Let's begin with a glutamate. It sits in a loop of our target, a flagellar FlbD family protein from Eubacteriales, and places a negative charge beside strands rich in hydrophobic and basic side chains.

Here is the target: MIQLTGMDNKVFIINAEMIERLESMPETLITLINGKRVLVQEGIDVVRCRIIDYRRAVNGVRRRYCAPAR

And here is our starting binder, a nanobody: QVQLQESGGGLVQAGGSLRLSCAASGSTSSIYLMGWYRQAPGKEREFVATISRRGSAYYADSVKGRFTISRDNAKNTVYLQMNSLKPEDTAVYYCAVLSPFWDFSPSSVKYWGQGTQVTVSS

Backbone model:
């Protein structure tokens, strides 16, 4: 699960394993494997880093390794 | 609470052009995705185009290259420029505000306008 901020300024949490694709538009576009899309305020590198930290936590790595770019 | 008002529909010959407008009012600061759907007689509403606040645009395959969506954030208005119109484009065109988690189905629409008729004669 990773936390993100929608373009309506609402914070939400999604299952990172549902993410199919990230695209850098004026906004970061997340395409989910169920076909739905969401635009988020976090930059693409920040989203990518949160996904990496989620995967590390799932595999038993407790420390964050990836430093988000912003 | 958002209200949407469409304008610009009408009758046009095949090959012609129309420009639709949709002005949003009410709680407009929460709107990032506005767009257009259409409904031909006897068919379900279908996606046409959507645009984000920053200009990211998405189109149905059936209108790519012929339709252009744009927006004026200062006026909270979106436009649909429809070129090279075909009789198959005849429909009621609805302005829409989409949910933050969207696909192209009508169930992703949070607010609908009242619709404007576009008729393309052969």
């Amino acid at each position: 699960m990773i936390q993100l901020t929608g373009m309506d300024n609402k914070v939400f949490i999604i299952n990172a394993e549902m993410i199919e694709r990230l695209e850098s538009m004026p906004e970061t576009l997340i395409t989910l494997i169920n076909g739905k899309r969401v635009l988020v305020q976090e930059g693409i590198d920040v989203v990518r880093c949160r996904i990496i930290d989620y995967r590390r936590a799932v595999n038993g790595v407790r420390r964050r390794y990836c430093a988000p770019a912003r | 609470q958002v209200q949407l008002q469409e304008s610009g529909g009408g009758l046009v010959q095949a090959g012609g052009s129309l420009r639709l407008s949709c002005a949003a009012s009410g709680s407009t600061s929460s709107i990032y995705l506005m767009g257009w759907y259409r409904q031909a007689p006897g068919k379900e509403r279908e996606f046409v185009a959507t645009i984000s606040r920053r200009g990211s645009a998405y189109y149905a395959d059936s209108v790519k290259g012929r339709f252009t969506i744009s927006r004026d954030n200062a006026k909270n208005t979106v436009y649909l420029q429809m070129n090279s119109l075909k009789p198959e484009d005849t429909a009621v065109y609805y302005c829409a505000v989409l949910s933050p988690f969207w696909d192209f189905s009508p169930s992703s629409v949070k607010y609908w306008g009242q619709g404007t008729q576009v008729t393309v004669s052969s």

Every structure and outcome you'll meet is computed rather than measured. Numbering runs sequentially along each chain, with no antibody scheme.

At the start, that glutamate, E27, takes hydrogen bonds from the binder's S52 and S56 in CDR2. In CDR3, F101 and W102 lie against the target's strands, and D103 pairs with its K36. All mutations are in the binder, and each variant is compared with the baseline, our best design so far.

## Variant 1

S56T/F101Y/W102F, within the binding region, is predicted to disfavor binding. The variant can't be placed reliably on the target. S56's hydrogen bond to the target's E27 and the hydrophobic contacts of both aromatics are at stake together, so we can't single out a culprit.

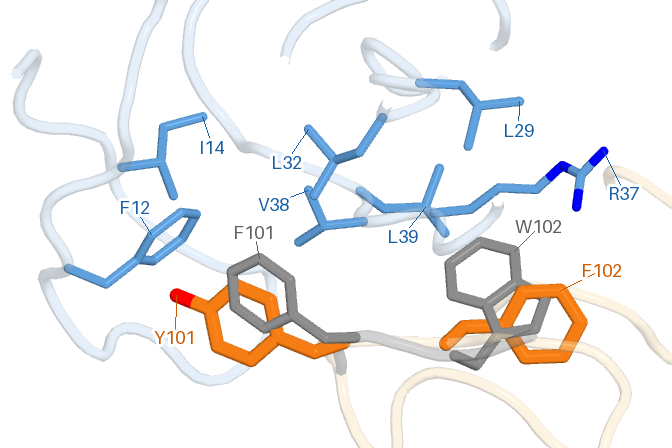
W102F/F101Y overlaid on the baseline pose, with old side chains gray, new ones orange and target residues, including F12, L32 and R37, blue. These views use one predicted model apiece and draw its polar contacts as dashes; some don't hold up in repeat predictions, and the text doesn't count them.

## Variant 2

Adding S30R/L33R/F101M should make binding weaker. No dependable pose emerges. Bulky, charged arginines replace CDR1 residues that only graze the target, while methionine removes the ring resting on its F12, I14, L32 and V38. Either change could hurt.

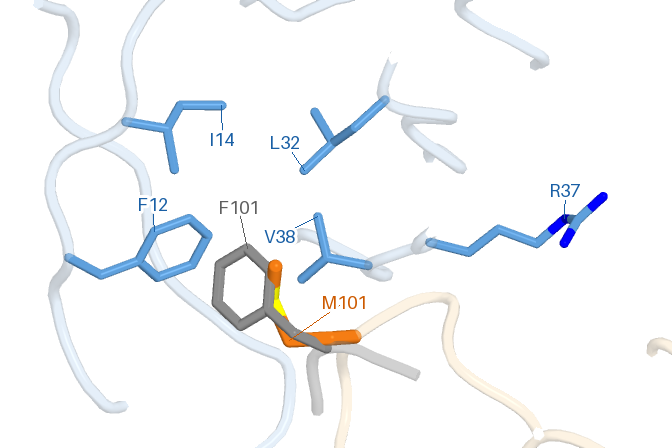
F101M overlaid on the baseline pose, near target F12, I14, L32 and V38.

## Variant 3

Now R54K/S56Y/W102Q, and its predicted consequence for complex formation: a loss. The new geometry is uncertain. Tyrosine may be too large for serine's place beside the target's E27, and glutamine lacks tryptophan's broad surface for covering the strands.

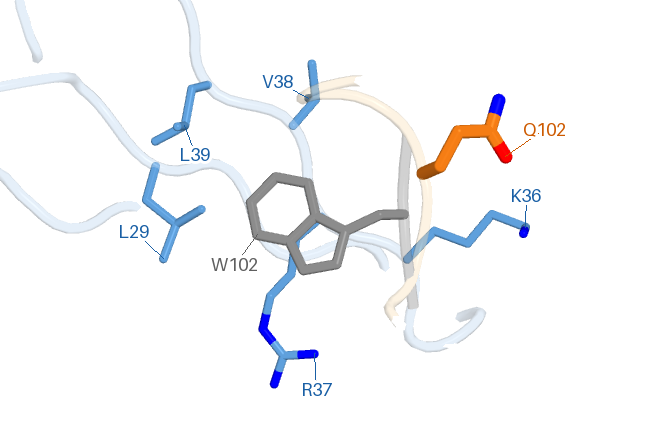
W102Q overlaid on the baseline pose, near target L29, R37, V38 and L39.

## Variant 4

The short version for S30N/R54Y/F101Y: likely worse binding. Without a trustworthy pose, we can only suggest reasons. R54Y removes a positive charge beside the target's E27, and F101Y brings a hydroxyl to a hydrophobic patch.

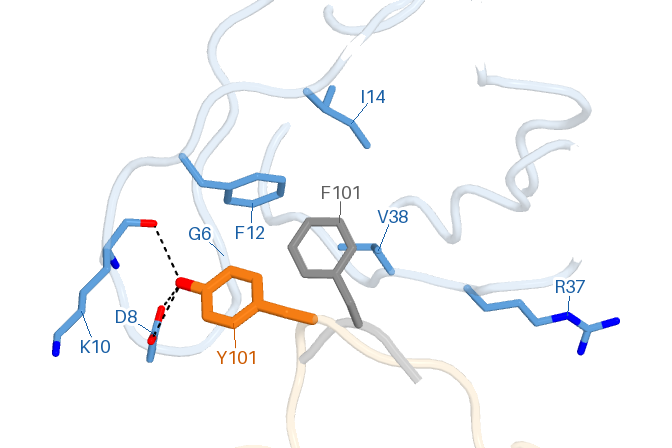
F101Y, with target F12, I14, R37 and V38.

## Variant 5

As a result of P100K/D103G/S108T, predicted affinity is lost. The binder's P100 and S108 only brush the target, whereas D103 forms a salt bridge to its K36, which glycine cannot do. That's a plausible cause, but it isn't isolated, and the pose is unresolved.

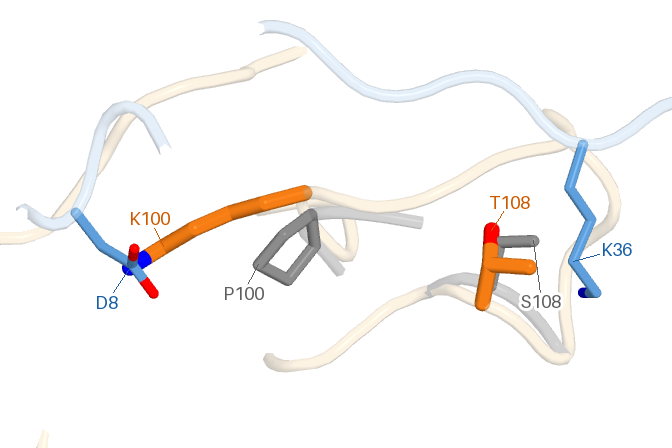
P100K/S108T overlaid on the baseline pose, near target D8 and K36.

## Variant 6

P100L/F101L/P106A, within CDR3, is predicted to favor binding. L100 rests against the target's D8, which proline hardly reaches. L101 leaves the patch around the target's F12 and lies along K36, whose long hydrocarbon stem can suit a leucine. Position 106 makes no lasting contact either way. Removing prolines may let the loop settle differently, though no single mutation can claim the credit. All three enter the baseline.

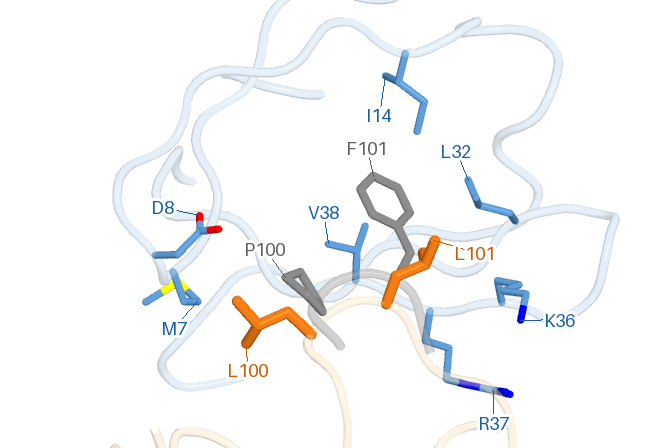
F101L/P100L, with target M7, D8, L32 and K36.

## Variant 7

Adding Y32F in CDR1 should weaken binding. In our new baseline, Y32 touches the target's M7, E27 and L39 and hydrogen bonds to E27. Phenylalanine touches M7 and D8 instead. The binder's R54 picks up a contact with M7, but that apparently doesn't repay the lost hydroxyl.

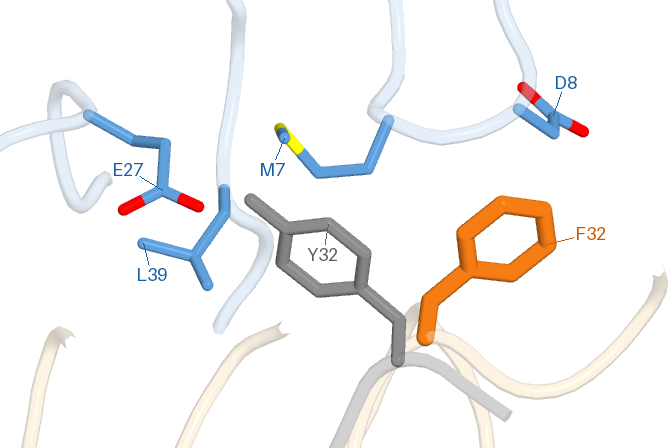
Y32F, with target M7, D8, E27 and L39.

## Variant 8

Take S29D, and its computed consequence for the complex: essentially no difference. Neither serine nor aspartate at this CDR1 position holds a contact with the target, which probably explains why the charge is tolerated. We keep serine.

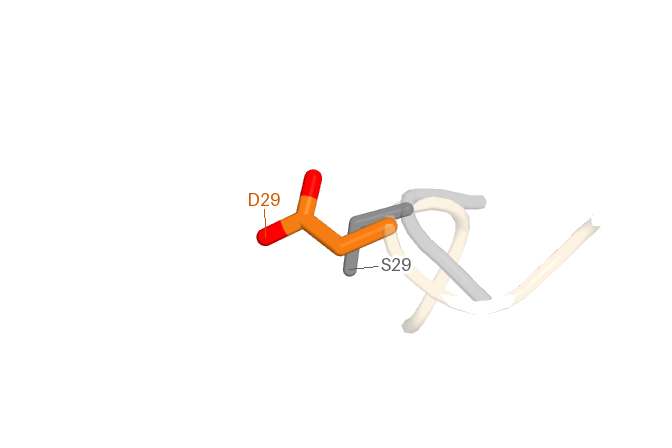
S29D, with no target residue close enough to draw.

## Variant 9

L100I, in short: likely worse binding. Both isomers lean on the target's D8, and the binder's L33 even gains a contact with the target's L39. The contacts don't explain this result, although isoleucine's branching near the backbone might constrain the loop.

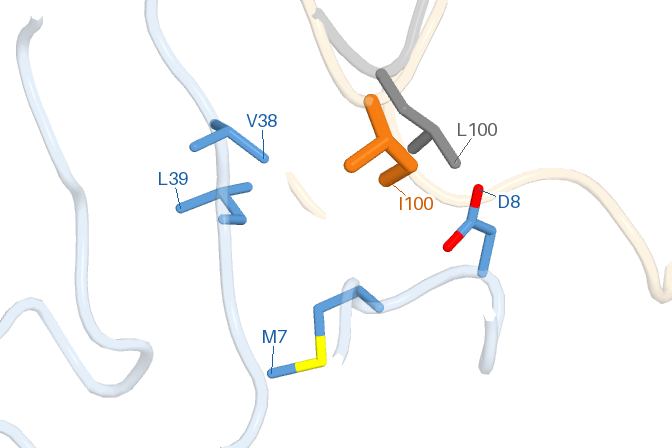
L100I, with target M7, D8, V38 and L39.

## Variant 10

With S56D, a great deal of predicted affinity is lost. Serine sits against the target's M25 and hydrogen bonds to E27; with aspartate, no convincing pose remains. The natural inference is that we've traded a hydrogen bond donor for a charge that repels E27.

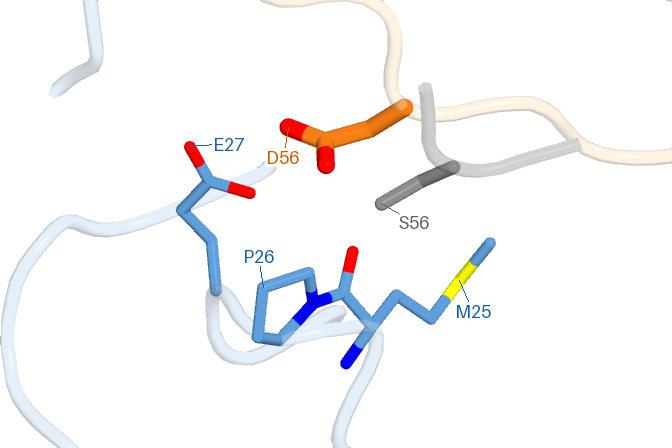
S56D, with target M25, P26 and E27.

## Variant 11

A57T/F104G/K110R, across CDR2 and CDR3, is expected to favor binding. Position 57 still just skims the target's M25, position 110 has no stable contact, and glycine gives up F104's contact with the target's R37. Those contacts don't explain the gain; perhaps glycine relaxes the loop. We carry all three forward.

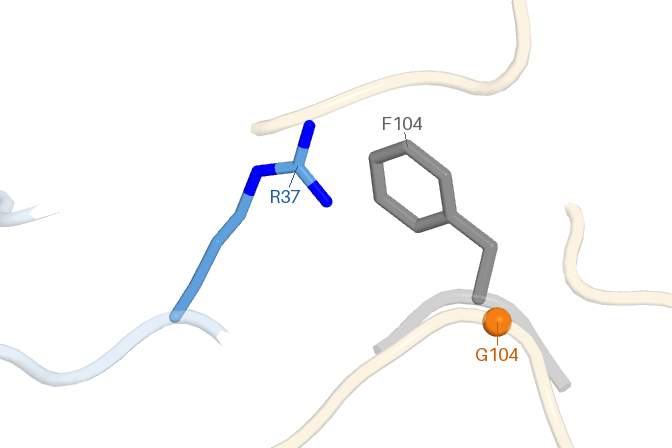
F104G, with target R37.

## Variant 12

Introducing W102F should make binding much weaker. Phenylalanine still touches the target's R37 and preserves the backbone hydrogen bond to it, but loses L29, V38 and L39. So an aromatic ring alone seems insufficient: this hydrophobic surface appears to need tryptophan's reach.

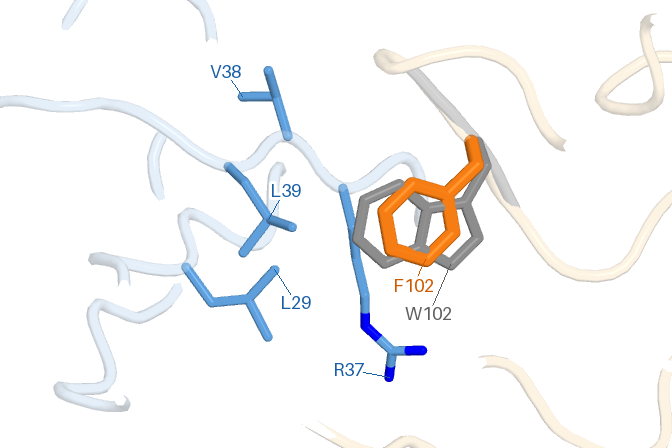
W102F, with target L29, R37, V38 and L39.

## Variant 13

For L33G/S52P/Y58F, the modelled consequence is a large loss. The binder finds no reliable placement. Proline removes S52's hydrogen bond to the target's E27 and may distort CDR2, while glycine may loosen CDR1. Y58F also removes a hydroxyl, and we can't separate these effects here.

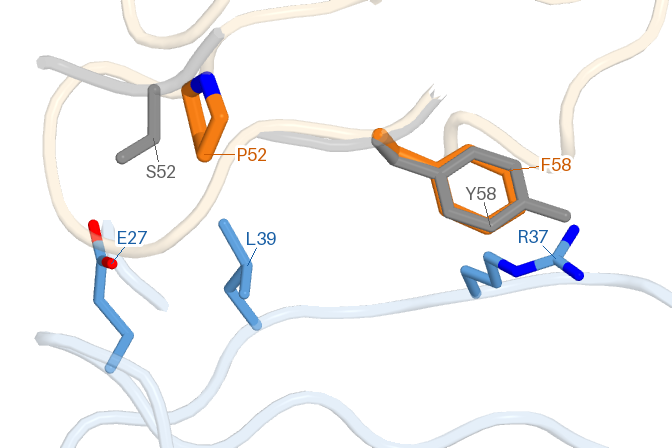
Y58F/S52P overlaid on the baseline pose, near target E27, R37 and L39.

## Variant 14

The short version for Y32W/S56D/L101I: likely far worse binding. No clear pose survives. We've seen that S56D is damaging alone, so it could be enough. Y32W removes another hydroxyl serving the target's E27, and the effect of L101I beside the target's K36 is unknown.

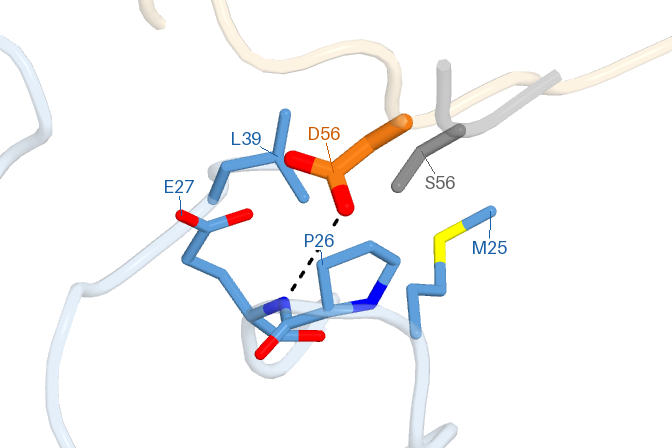
S56D, with target M25, P26, E27 and L39.

## Variant 15

As a result of S56R, predicted affinity falls sharply. You might expect arginine to pair with the target's E27, yet no credible pose appears. Since aspartate also fares badly here, charge can't be the whole story. Serine's small size and hydroxyl probably both matter.

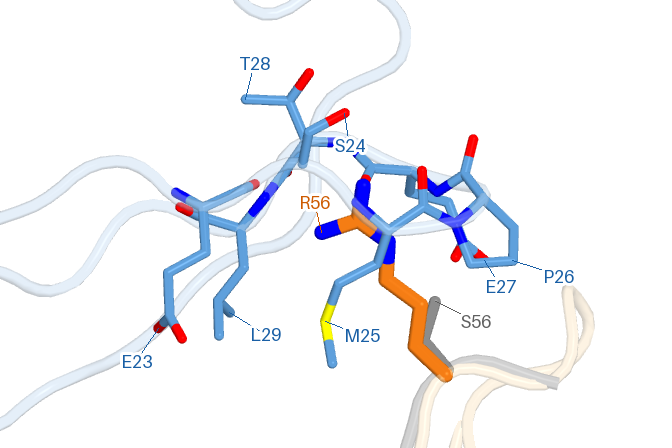
S56R overlaid on the baseline pose, near target M25, P26 and E27.

## Variant 16

S52L/L100P/L101Y, within the binding loops, is predicted to strongly disfavor binding. We can't trust the new geometry, but leucine cannot supply S52's hydroxyl to the target's E27. The variant also replaces the CDR3 leucines that cover the target's M7, D8 and K36.

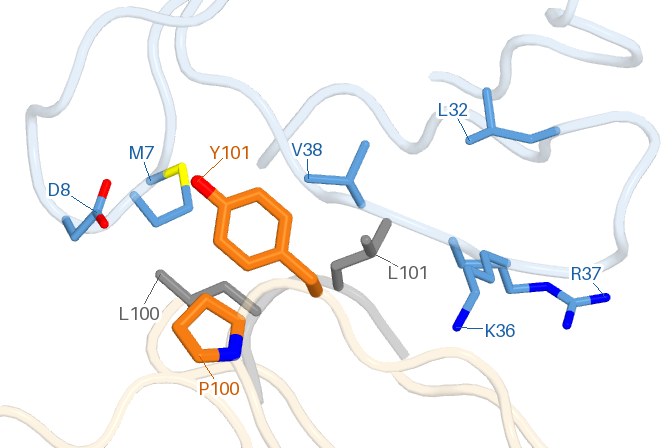
L101Y/L100P overlaid on the baseline pose, near target M7, D8 and K36.

## Variant 17

Adding S52H/L101Y/W102Y should make binding far weaker. Again the placement is uncertain. Histidine may crowd the target's E27, and tyrosine may fit poorly against its K36. At binder position 102, tyrosine probably lacks the necessary reach, much like phenylalanine.

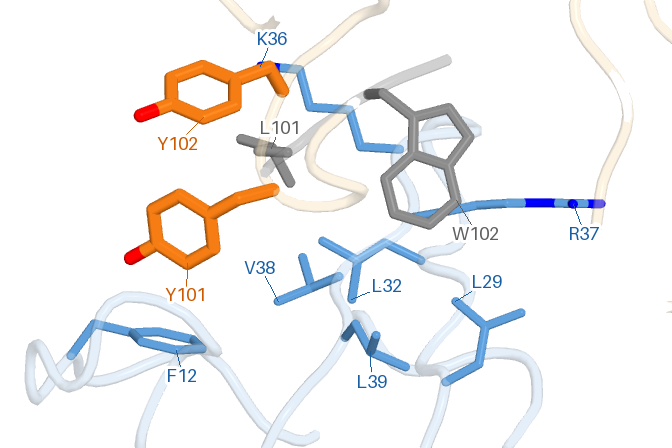
W102Y/L101Y, with target L29, K36, R37, V38 and L39.

## Variant 18

Now Y58F alone, and its predicted consequence for the complex: a gain. Tyrosine touches and hydrogen bonds to the target's R37, whereas phenylalanine settles against M25 and L29. That hydrophobic match seems to outweigh both the lost bond and a lost contact between binder Y32 and target L39. We keep it, and the earlier loss with L33G/S52P/Y58F now points toward the other two mutations.

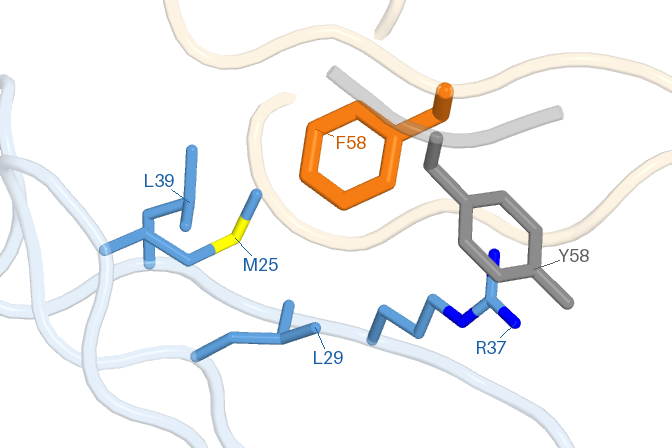
Y58F, with target M25, L29, R37 and L39.

## What this target wants

Our best design carries A57T/Y58F/P100L/F101L/F104G/P106A/K110R. It is predicted to bind far better than the start, with a confidently modelled interface.

Here is its sequence: QVQLQESGGGLVQAGGSLRLSCAASGSTSSIYLMGWYRQAPGKEREFVATISRRGSTFYADSVKGRFTISRDNAKNTVYLQMNSLKPEDTAVYYCAVLSLLWDGSASSVRYWGQGTQVTVSS

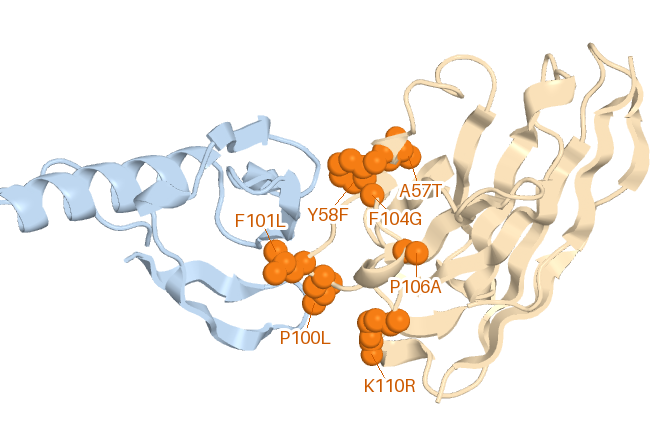
The whole final complex, with the target pale blue, the binder pale orange and side chains that differ from the start as orange spheres.

So what do the predictions favor? First, surround the target's E27 with hydroxyls: tyrosine at binder position 32 and small serines at 52 and 56, with R54 lying alongside. Second, keep tryptophan at 102, where its backbone bonds to the target's R37 and it also covers V38 and L39.

Around that core, they favor phenylalanine at 58 against the target's M25 and L29, and leucine at 100 against its M7 and D8. The binder's L101 and D103 meet the target's K36 with a hydrophobic surface and an opposite charge, though neither position is tested alone.

What they disfavor is a charged replacement at 56, a smaller ring at 102, isoleucine at 100 and, judging only from combined mutations, replacing S52. Above all, judge each hydroxyl by its surroundings: removing one is predicted to help at 58, where hydrophobic partners are within reach, and to hurt at 32, where it serves that glutamate.